# Nanobody substitutions against a bacterial DUF433 domain

A leucine in the last helix of the target, a bacterial DUF433 domain-containing protein, stands out at this site: both the framework and CDR3 of the starting nanobody (VHH) gather around it. Every structure and outcome here is a prediction, and none rests on a binding measurement.

Target sequence: MFDRITFDPKIMGGRACIRGMRITVSLVVSLVANGMSVQEILAAYPYLEAEDIKASLQYQLSTSML

Starting nanobody: QVQLVESGGGLVQAGDSLRLSCAASGLSSNPNIMGWFRQAPGREREFVASITRSGGIIYGTDSVKGRFAISRDNAKNTMYLQMNSLKPEDTAVYYCAAVHQNPSGPLLTYWGQGTQVTVSS

Folding the sequences together gives this model.
């Protein structure tokens, strides 16, 4: 599901973040949207995992209105 | 008006192939990301695959990665999903989605209406 997506009021004002870290889902989606590959993202943010990127895409798209 | 229109769904037998298409219209440029999601009755929507404007691909699971191939044609503003070796568990409504971001703008997400894929045993 969204096990990797966390909401903590003390972290980024309660915005959706990755596994309790100060990295928002929207940042990760923006990196993909702007052309970074999975490998490039993981190199720039080594504490992220490939599954975090997949979870971020799924979360962002699932919570957006139609 | 932005529209995403899926096509290519249908009823097939286990082991068959199908190719889904998603044509995007109403945008001034190609979407940054296009992707496929699917939803079977009584289940949550599942990420299948995505492809960026430059061709970067992410698959949702290894079983899909081995059988499904996502592609896009930026000249036609169309995304495709080639589905091979279909199994009954692939039965779902398949939705096209797109993410578009103008420079310095917000991410905007668009969804199609879905196309039914039914795989009989």
């Amino acid at each position: 599901m969204f096990d990797r997506i966390t909401f903590d009021p003390k972290i980024m004002g309660g915005r959706a973040c990755i596994r309790g870290m100060r990295i928002t889902v929207s940042l990760v989606v923006s990196l993909v949207a702007n052309g970074m590959s999975v490998q490039e993202i993981l190199a720039a943010y080594p504490y992220l995992e490939a599954e975090d990127i997949k979870a971020s895409l799924q979360y962002q798209l699932s919570t957006s209105m139609l | 008006q932005v529209q995403l229109v899926e096509s290519g769904g249908g009823l097939v037998q286990a082991g068959d192939s199908l190719r889904l298409s998603c044509a995007a219209s109403g945008l001034s440029s190609n979407p940054n990301i296009m992707g496929w999601f699917r939803q079977a009755p009584g289940r949550e929507r599942e990420f299948v695959a995505s492809i960026t404007r430059s061709g970067g691909i992410i698959y949702g699971t290894d079983s899909v990665k081995g059988r499904f191939a996502i592609s896009r044609d930026n000249a036609k503003n169309t995304m495709y999903l080639q589905m091979n070796s279909l199994k009954p568990e692939d039965t779902a409504v398949y939705y096209c989605a797109a993410v578009h971001q103008n420079p310095s703008g917000p991410l905007l997400t668009y969804w199609g209406q879905g196309t039914q894929v039914t795989v009989s045993s």

Numbering runs sequentially along each chain, without an antibody scheme. The leucine is target L61, initially contacted by binder F37, V99, T109 and W111. CDR1 lies against target V32 and A33, while CDR2 reaches target V32, V38, K54 and L57. All substitutions are in the binder, and each design is compared with the template, the best sequence up to that point.

## 1. T52→Q/T109→R

T52→Q/T109→R is predicted to improve binding. In CDR2, threonine only rests against target V32; the longer glutamine keeps that contact, adds target G35 and hydrogen-bonds to the backbone of V32 and M36. In CDR3, R109 retains threonine's contacts with target L61 and S64, reaches L66 and bonds to the backbone of L61, T63 and S64. Both side chains plausibly benefit from reaching exposed backbone, and both enter the template.

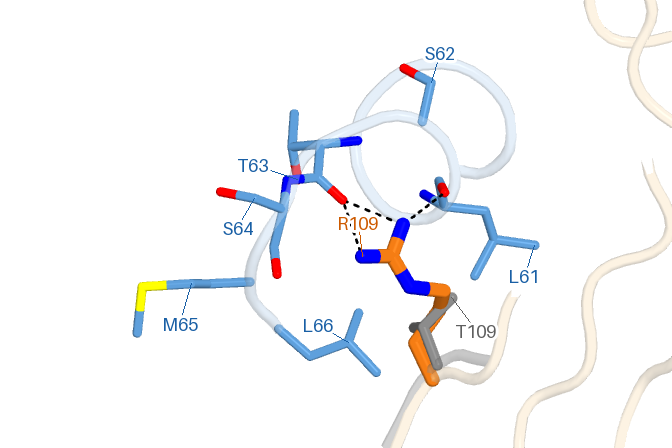
T109→R beside target L61 to L66, with the old side chain gray, the new one orange and target residues blue. Here and below, any dashes link polar atoms that lie close in one sampled model; the text follows the consensus of the predictions, so the two can differ.

## 2. P31→S/Q101→L

The calculation disfavors P31→S/Q101→L. In the template, P31 in CDR1 has no consistent target contact, and Q101 in CDR3 only grazes target N34. The variant cannot be placed reliably, so its contacts offer no explanation. The template stays.

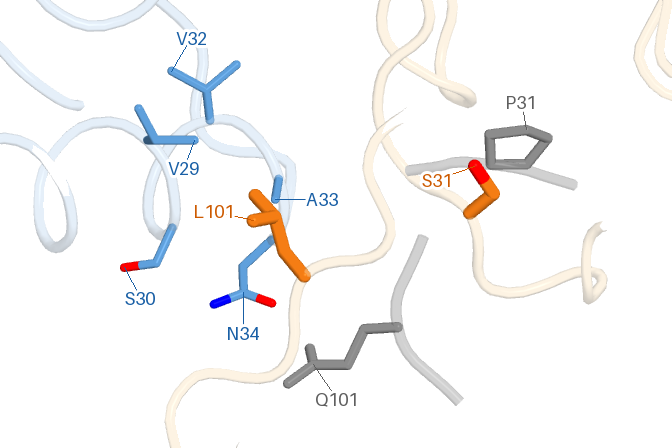
P31→S/Q101→L laid onto the template's pose, near target S30, A33 and N34.

## 3. G35→F/Q101→L

G35→F/Q101→L is computed to be strongly unfavorable. Binder G35, in CDR1, has no lasting contact to lose, and the modelled binding position is again uncertain. Both designs containing L101 put a hydrocarbon where an amide lay near target N34, which casts suspicion on leucine without isolating it.

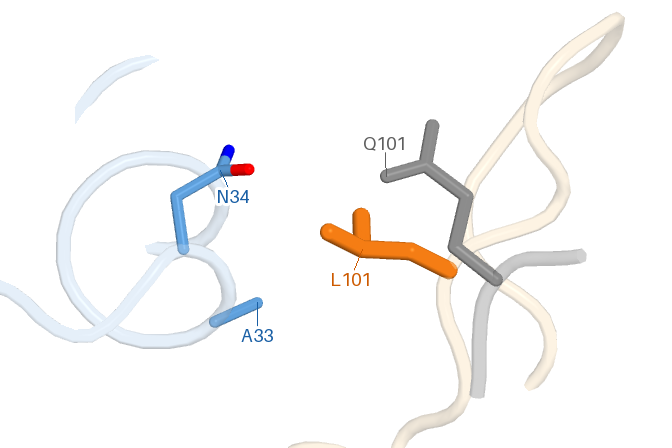
Q101→L beside target A33 and N34.

## 4. N32→Y/I58→Y

N32→Y/I58→Y is predicted to impair binding. Binder N32 in CDR1 had hydrogen-bonded to the backbone of target A33, and I58 in CDR2 had sat against target V38 and L57. The tyrosines may be too bulky, but no dependable pose is available to check this.

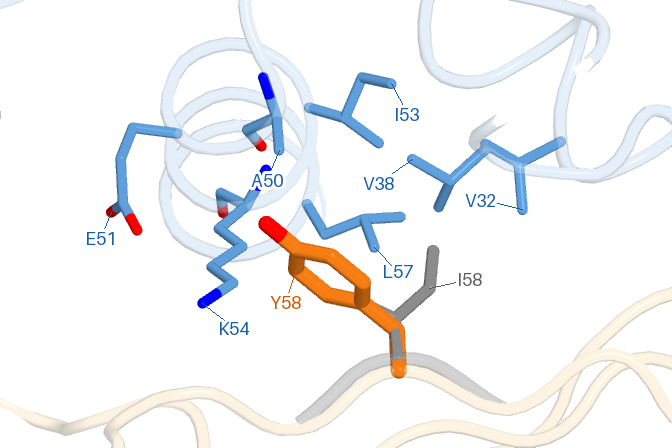
I58→Y laid onto the template's pose, among target V32, V38, K54 and L57.

## 5. G35→F/R109→N

G35→F/R109→N is strongly favored by the calculation. Where glycine offered no side chain, F35 lies against target L57 and L61, a natural match of aromatic ring and aliphatic surface. N109 gives up arginine's backbone bonds and its reach to target L66, but bonds to both the side chain and backbone of target Q60 while staying against L61 and S64.

Binder A97 also meets target L61, while binder F47 and I58 lose target L57. F35 appeared in design 3 too, so its value may depend on the accompanying changes. Both substitutions are carried forward.

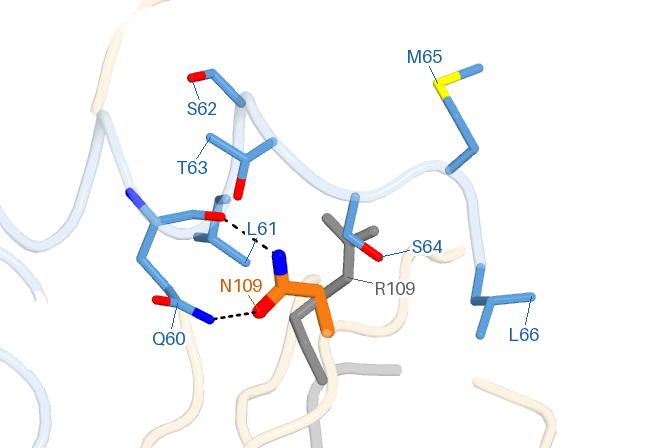
R109→N beside target Q60 to L66.

## 6. P31→S/Y59→R

P31→S/Y59→R is computed to be favorable. Serine supplies a hydrogen bond to target N34 that proline did not make. In CDR2, R59 keeps tyrosine's bond to target K54, but this uses the binder backbone and reveals no side-chain preference.

Nearby, binder N32 now bonds to target A33 backbone to backbone, and V99 gains target Q60 and L61, while binder G60 loses its bond to target K54. The contacts suggest a useful CDR1 adjustment, although S31 brought no gain alongside L101 in design 2. This pair joins the template.

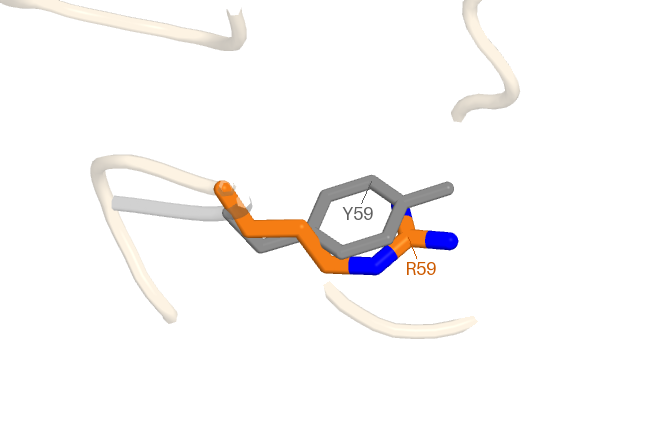
Y59→R, with no target residue close enough to be drawn.

## 7. S31→K/A97→V

S31→K/A97→V is predicted to impair binding substantially. Lysine preserves the bond to target N34, and V97 in CDR3 touches target L61 as alanine did. However, binder Q101 loses its hydrogen bonds to target S30 and N34, and V99 leaves target Q60. The larger side chains may displace CDR3, a cost that new contacts elsewhere apparently fail to offset.

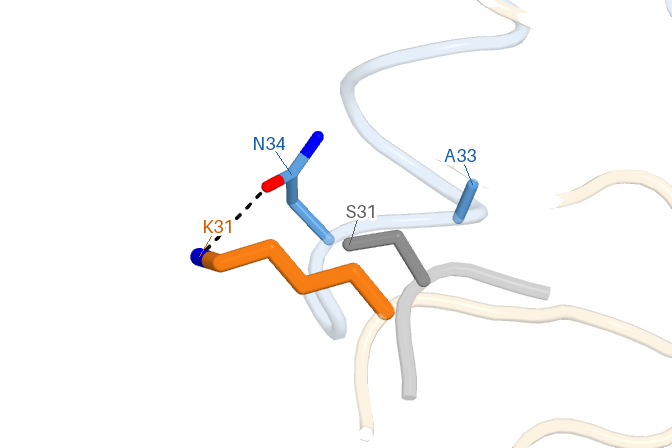
S31→K beside target A33 and N34.

## 8. I33→H/L108→V

The calculation strongly disfavors I33→H/L108→V. Binder I33 in CDR1 covers target V32 and A33, whereas the more polar histidine retains only V32. The bonds from binder S31 to target N34 and from binder N32 to target A33 also disappear. In CDR3, shortening L108 removes just a faint contact with target M65, making CDR1 disruption the likelier cause.

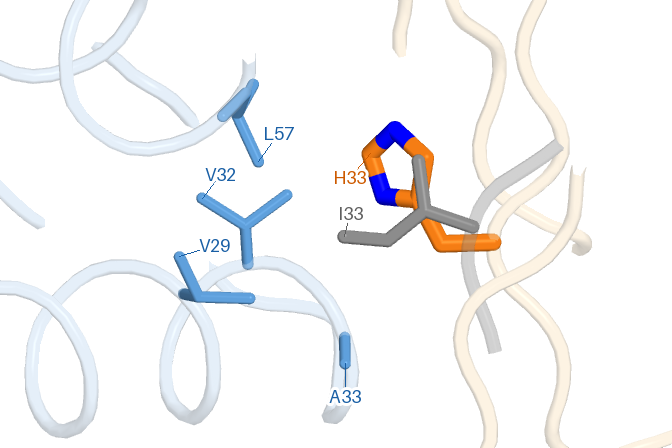
I33→H among target V29, V32, A33 and L57.

## 9. F35→G/Q52→T

F35→G/Q52→T is computed to be highly unfavorable. These returns to starting residues remove the ring from target L57 and L61 and the amide from the backbone of target V32 and M36. Threonine only brushes V32, and binder N109 loses a bond to target T63. The result supports the template's pair without separating their contributions.

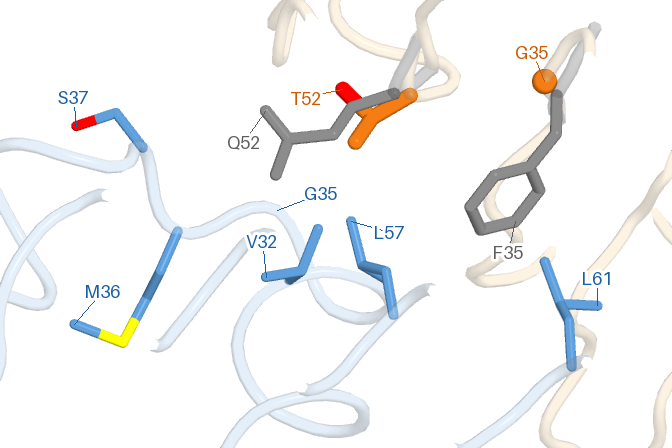
F35→G/Q52→T near target V32, M36, L57 and L61.

## 10. I33→Y/Y110→M

A large loss of binding is predicted for I33→Y/Y110→M. The isoleucine had fitted against target V32 and A33, while Y110 in CDR3 had only skimmed target L66. The new pose is too uncertain to interpret, though the outcome agrees with design 8 in suggesting that a polar ring suits position 33 poorly.

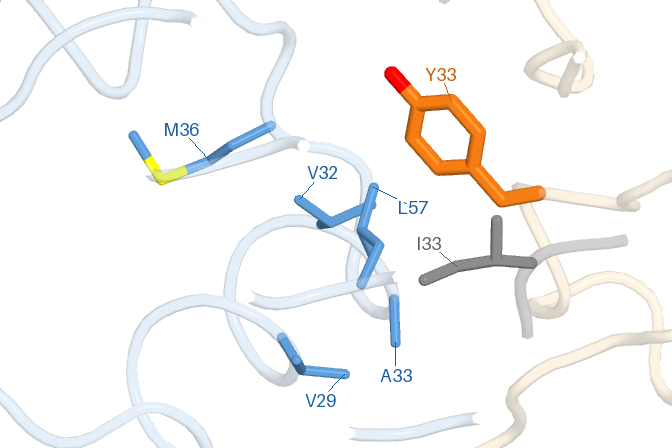
I33→Y near target V29, V32, A33, M36 and L57.

## 11. S31→K/Q101→L

S31→K/Q101→L is disfavored by the calculation. K31 again maintains the bond to target N34, but leucine cannot reproduce glutamine's bonds to target S30 and N34 and makes only glancing contact. Binder N32 also loses its backbone bond to target A33, and L107 loses target S30. This polar patch appears to want a hydrogen-bonding partner.

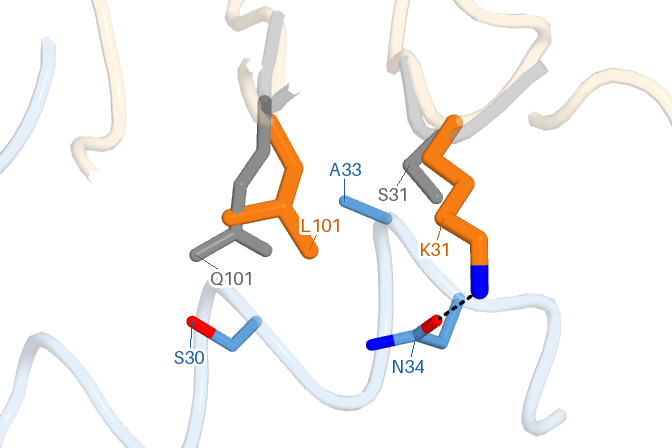
S31→K/Q101→L beside target S30, A33 and N34.

## 12. F35→G/A97→P

F35→G/A97→P is predicted to impair binding markedly. Glycine again leaves target L57 and L61 without the ring. Proline retains alanine's contact with L61, but binder N109 loses that leucine and L107 loses target Q60. Lost hydrophobic packing is a plausible cause, and proline may also strain the strand entering CDR3.

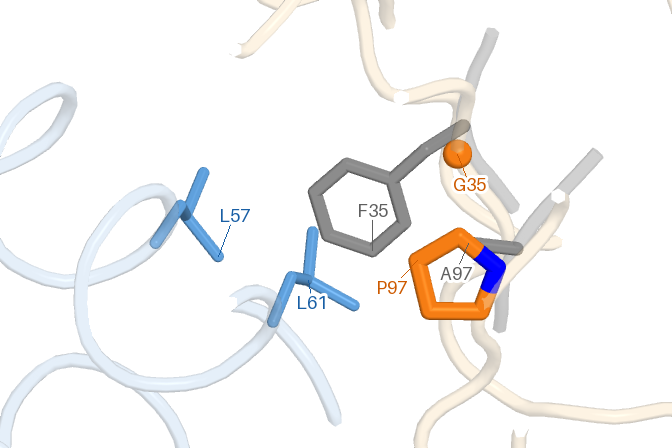
F35→G/A97→P beside target L57 and L61.

## 13. Q52→L/Q101→S

The calculation finds Q52→L/Q101→S strongly unfavorable. Leucine still touches target V32 but has no polar group for the backbone of V32 and M36. Serine is polar, yet seems too short to replace Q101's bonds to target S30 and N34. Together they suggest that these positions need both reach and hydrogen bonding.

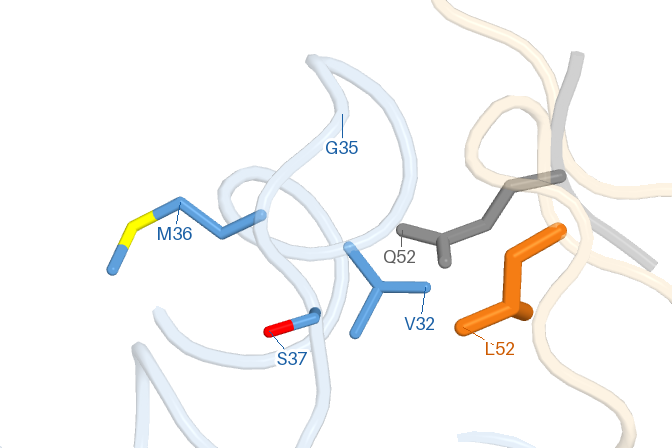
Q52→L beside target V32, G35, M36 and S37.

## 14. N32→M/N109→F

N32→M/N109→F is heavily disfavored by the calculation, and its placement is unreliable. Binder N32 had bonded to target A33 through its backbone, which methionine could in principle do too. Phenylalanine, however, cannot supply the side-chain hydrogen bonding that suits N109 to target Q60 and T63, a possible reason for the decline.

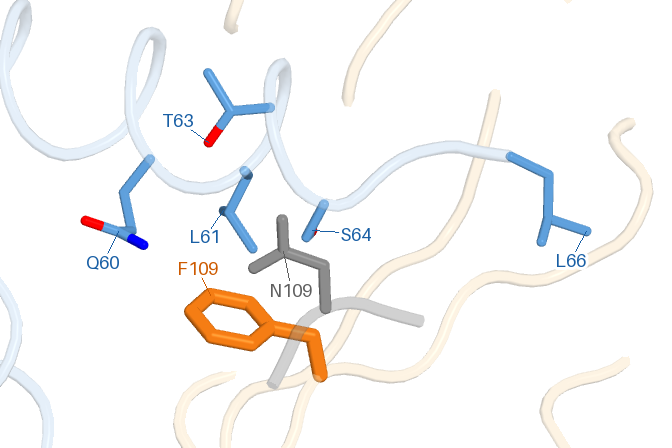
N109→F near target Q60, L61, T63, S64 and L66.

## 15. I58→L/L107→Y

I58→L/L107→Y is predicted to weaken binding considerably. L58 keeps isoleucine's contacts with target V38 and K54. In CDR3, Y107 retains target V29 and S30 but trades S26 and Q60 for A33 and a hydrogen bond to N34. Binder Q101 meanwhile loses its bonds to target S30 and N34, so tyrosine may be competing with its neighbor for the same patch.

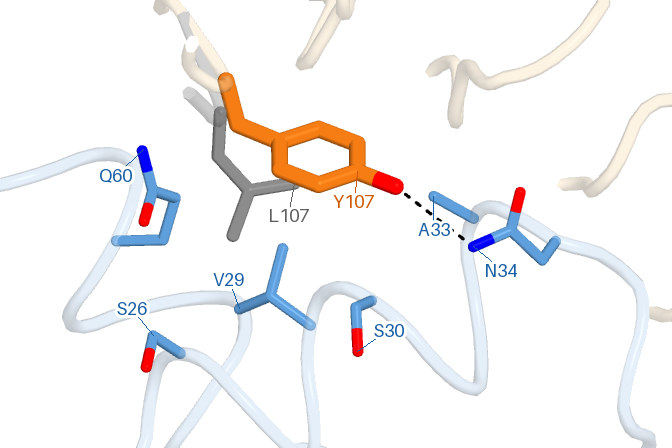
L107→Y among target S26, V29, S30, A33, N34 and Q60.

## 16. F35→W/A97→N

F35→W/A97→N is computed to be very unfavorable. In the template, F35 and A97 both touch target L61, and F35 also meets target L57. A larger ring and a polar amide could crowd this hydrophobic spot, but the variant has no trustworthy pose to confirm that.

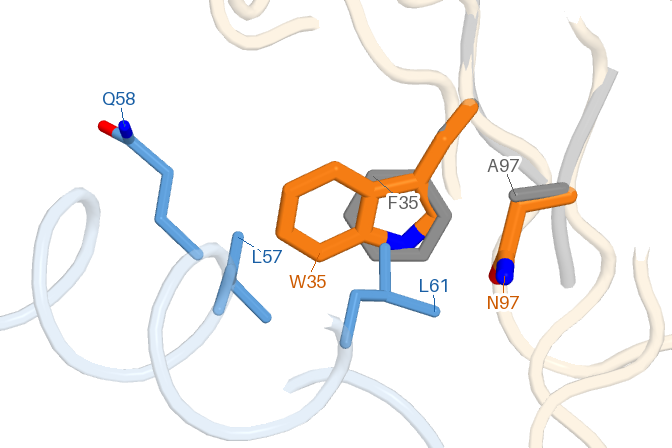
F35→W/A97→N laid onto the template's pose, beside target L57, Q58 and L61.

## 17. N30→F/A97→V

The calculation strongly disfavors N30→F/A97→V. Binder N30 in CDR1 lightly touches target A33, and phenylalanine finds no stable contact. V97 stays against target L61, but binder V99 loses target Q60, as in design 7, hinting that extra bulk at 97 shifts CDR3. Binder S31 also loses its bond to target N34.

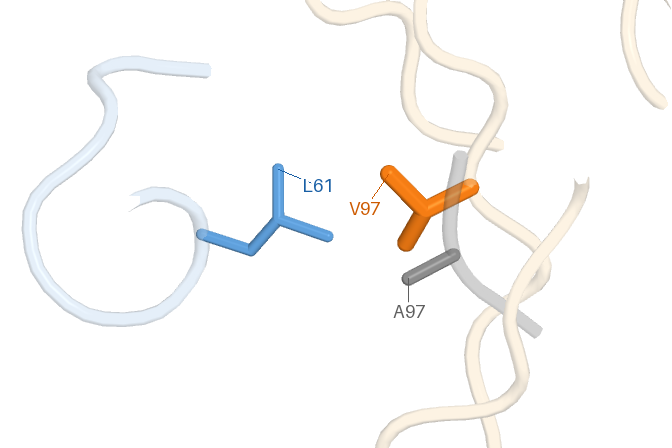
A97→V beside target L61.

## 18. S31→I/Q52→V

S31→I/Q52→V is predicted to impair binding. Isoleucine loses serine's bond to target N34. Valine loses glutamine's bonds to the backbone of target V32 and M36 and scarcely reaches V32. Both replace a bonded polar group with hydrocarbon, which probably outweighs the contacts gained elsewhere.

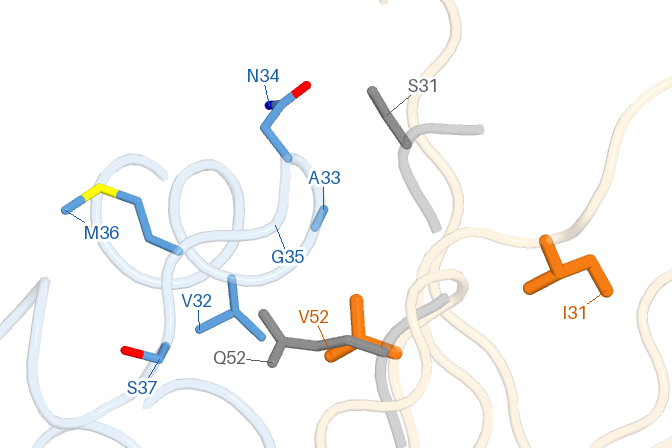
S31→I/Q52→V beside target V32 to S37.

## The resulting nanobody

Design 6 is the best overall. It carries P31→S/G35→F/T52→Q/Y59→R/T109→N relative to the start, is predicted to bind far better, and has a confidently modelled interface.

Final sequence: QVQLVESGGGLVQAGDSLRLSCAASGLSSNSNIMFWFRQAPGREREFVASIQRSGGIIRGTDSVKGRFAISRDNAKNTMYLQMNSLKPEDTAVYYCAAVHQNPSGPLLNYWGQGTQVTVSS

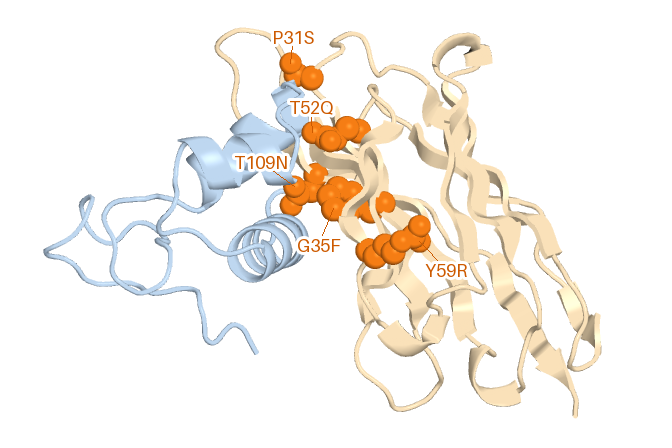
The final complex, with the target pale blue, the binder pale orange and side chains that differ from the start as orange spheres.

## What the predictions favor

Because substitutions came in pairs, preferences at single positions are inferences. The predictions favor a hydrophobic center around target L57 and L61, with phenylalanine at binder 35 and a small alanine at 97, supported by binder F37, V99 and W111. Aliphatic side chains suit the flanking contacts: binder I33 against target V32 and A33, I58 against target V38 and K54, and L107 against target S26, V29, S30 and Q60.

Around this center, the models favor polar side chains of suitable length. Binder Q52 reaches the backbone of target V32 and M36, Q101 bonds to target S30 and N34, S31 to target N34, and N109 to target Q60 and T63. Binder 32 and 59 bond through their backbones, so their side-chain needs are less clear.

The calculations argue against removing or enlarging the ring at binder 35, enlarging 97, placing polar rings at 33, 58 or 107, shortening the glutamines at 52 and 101, or making 31, 52, 101 or 109 hydrophobic. They also caution against a new contact that costs a neighboring residue its hydrogen bonds.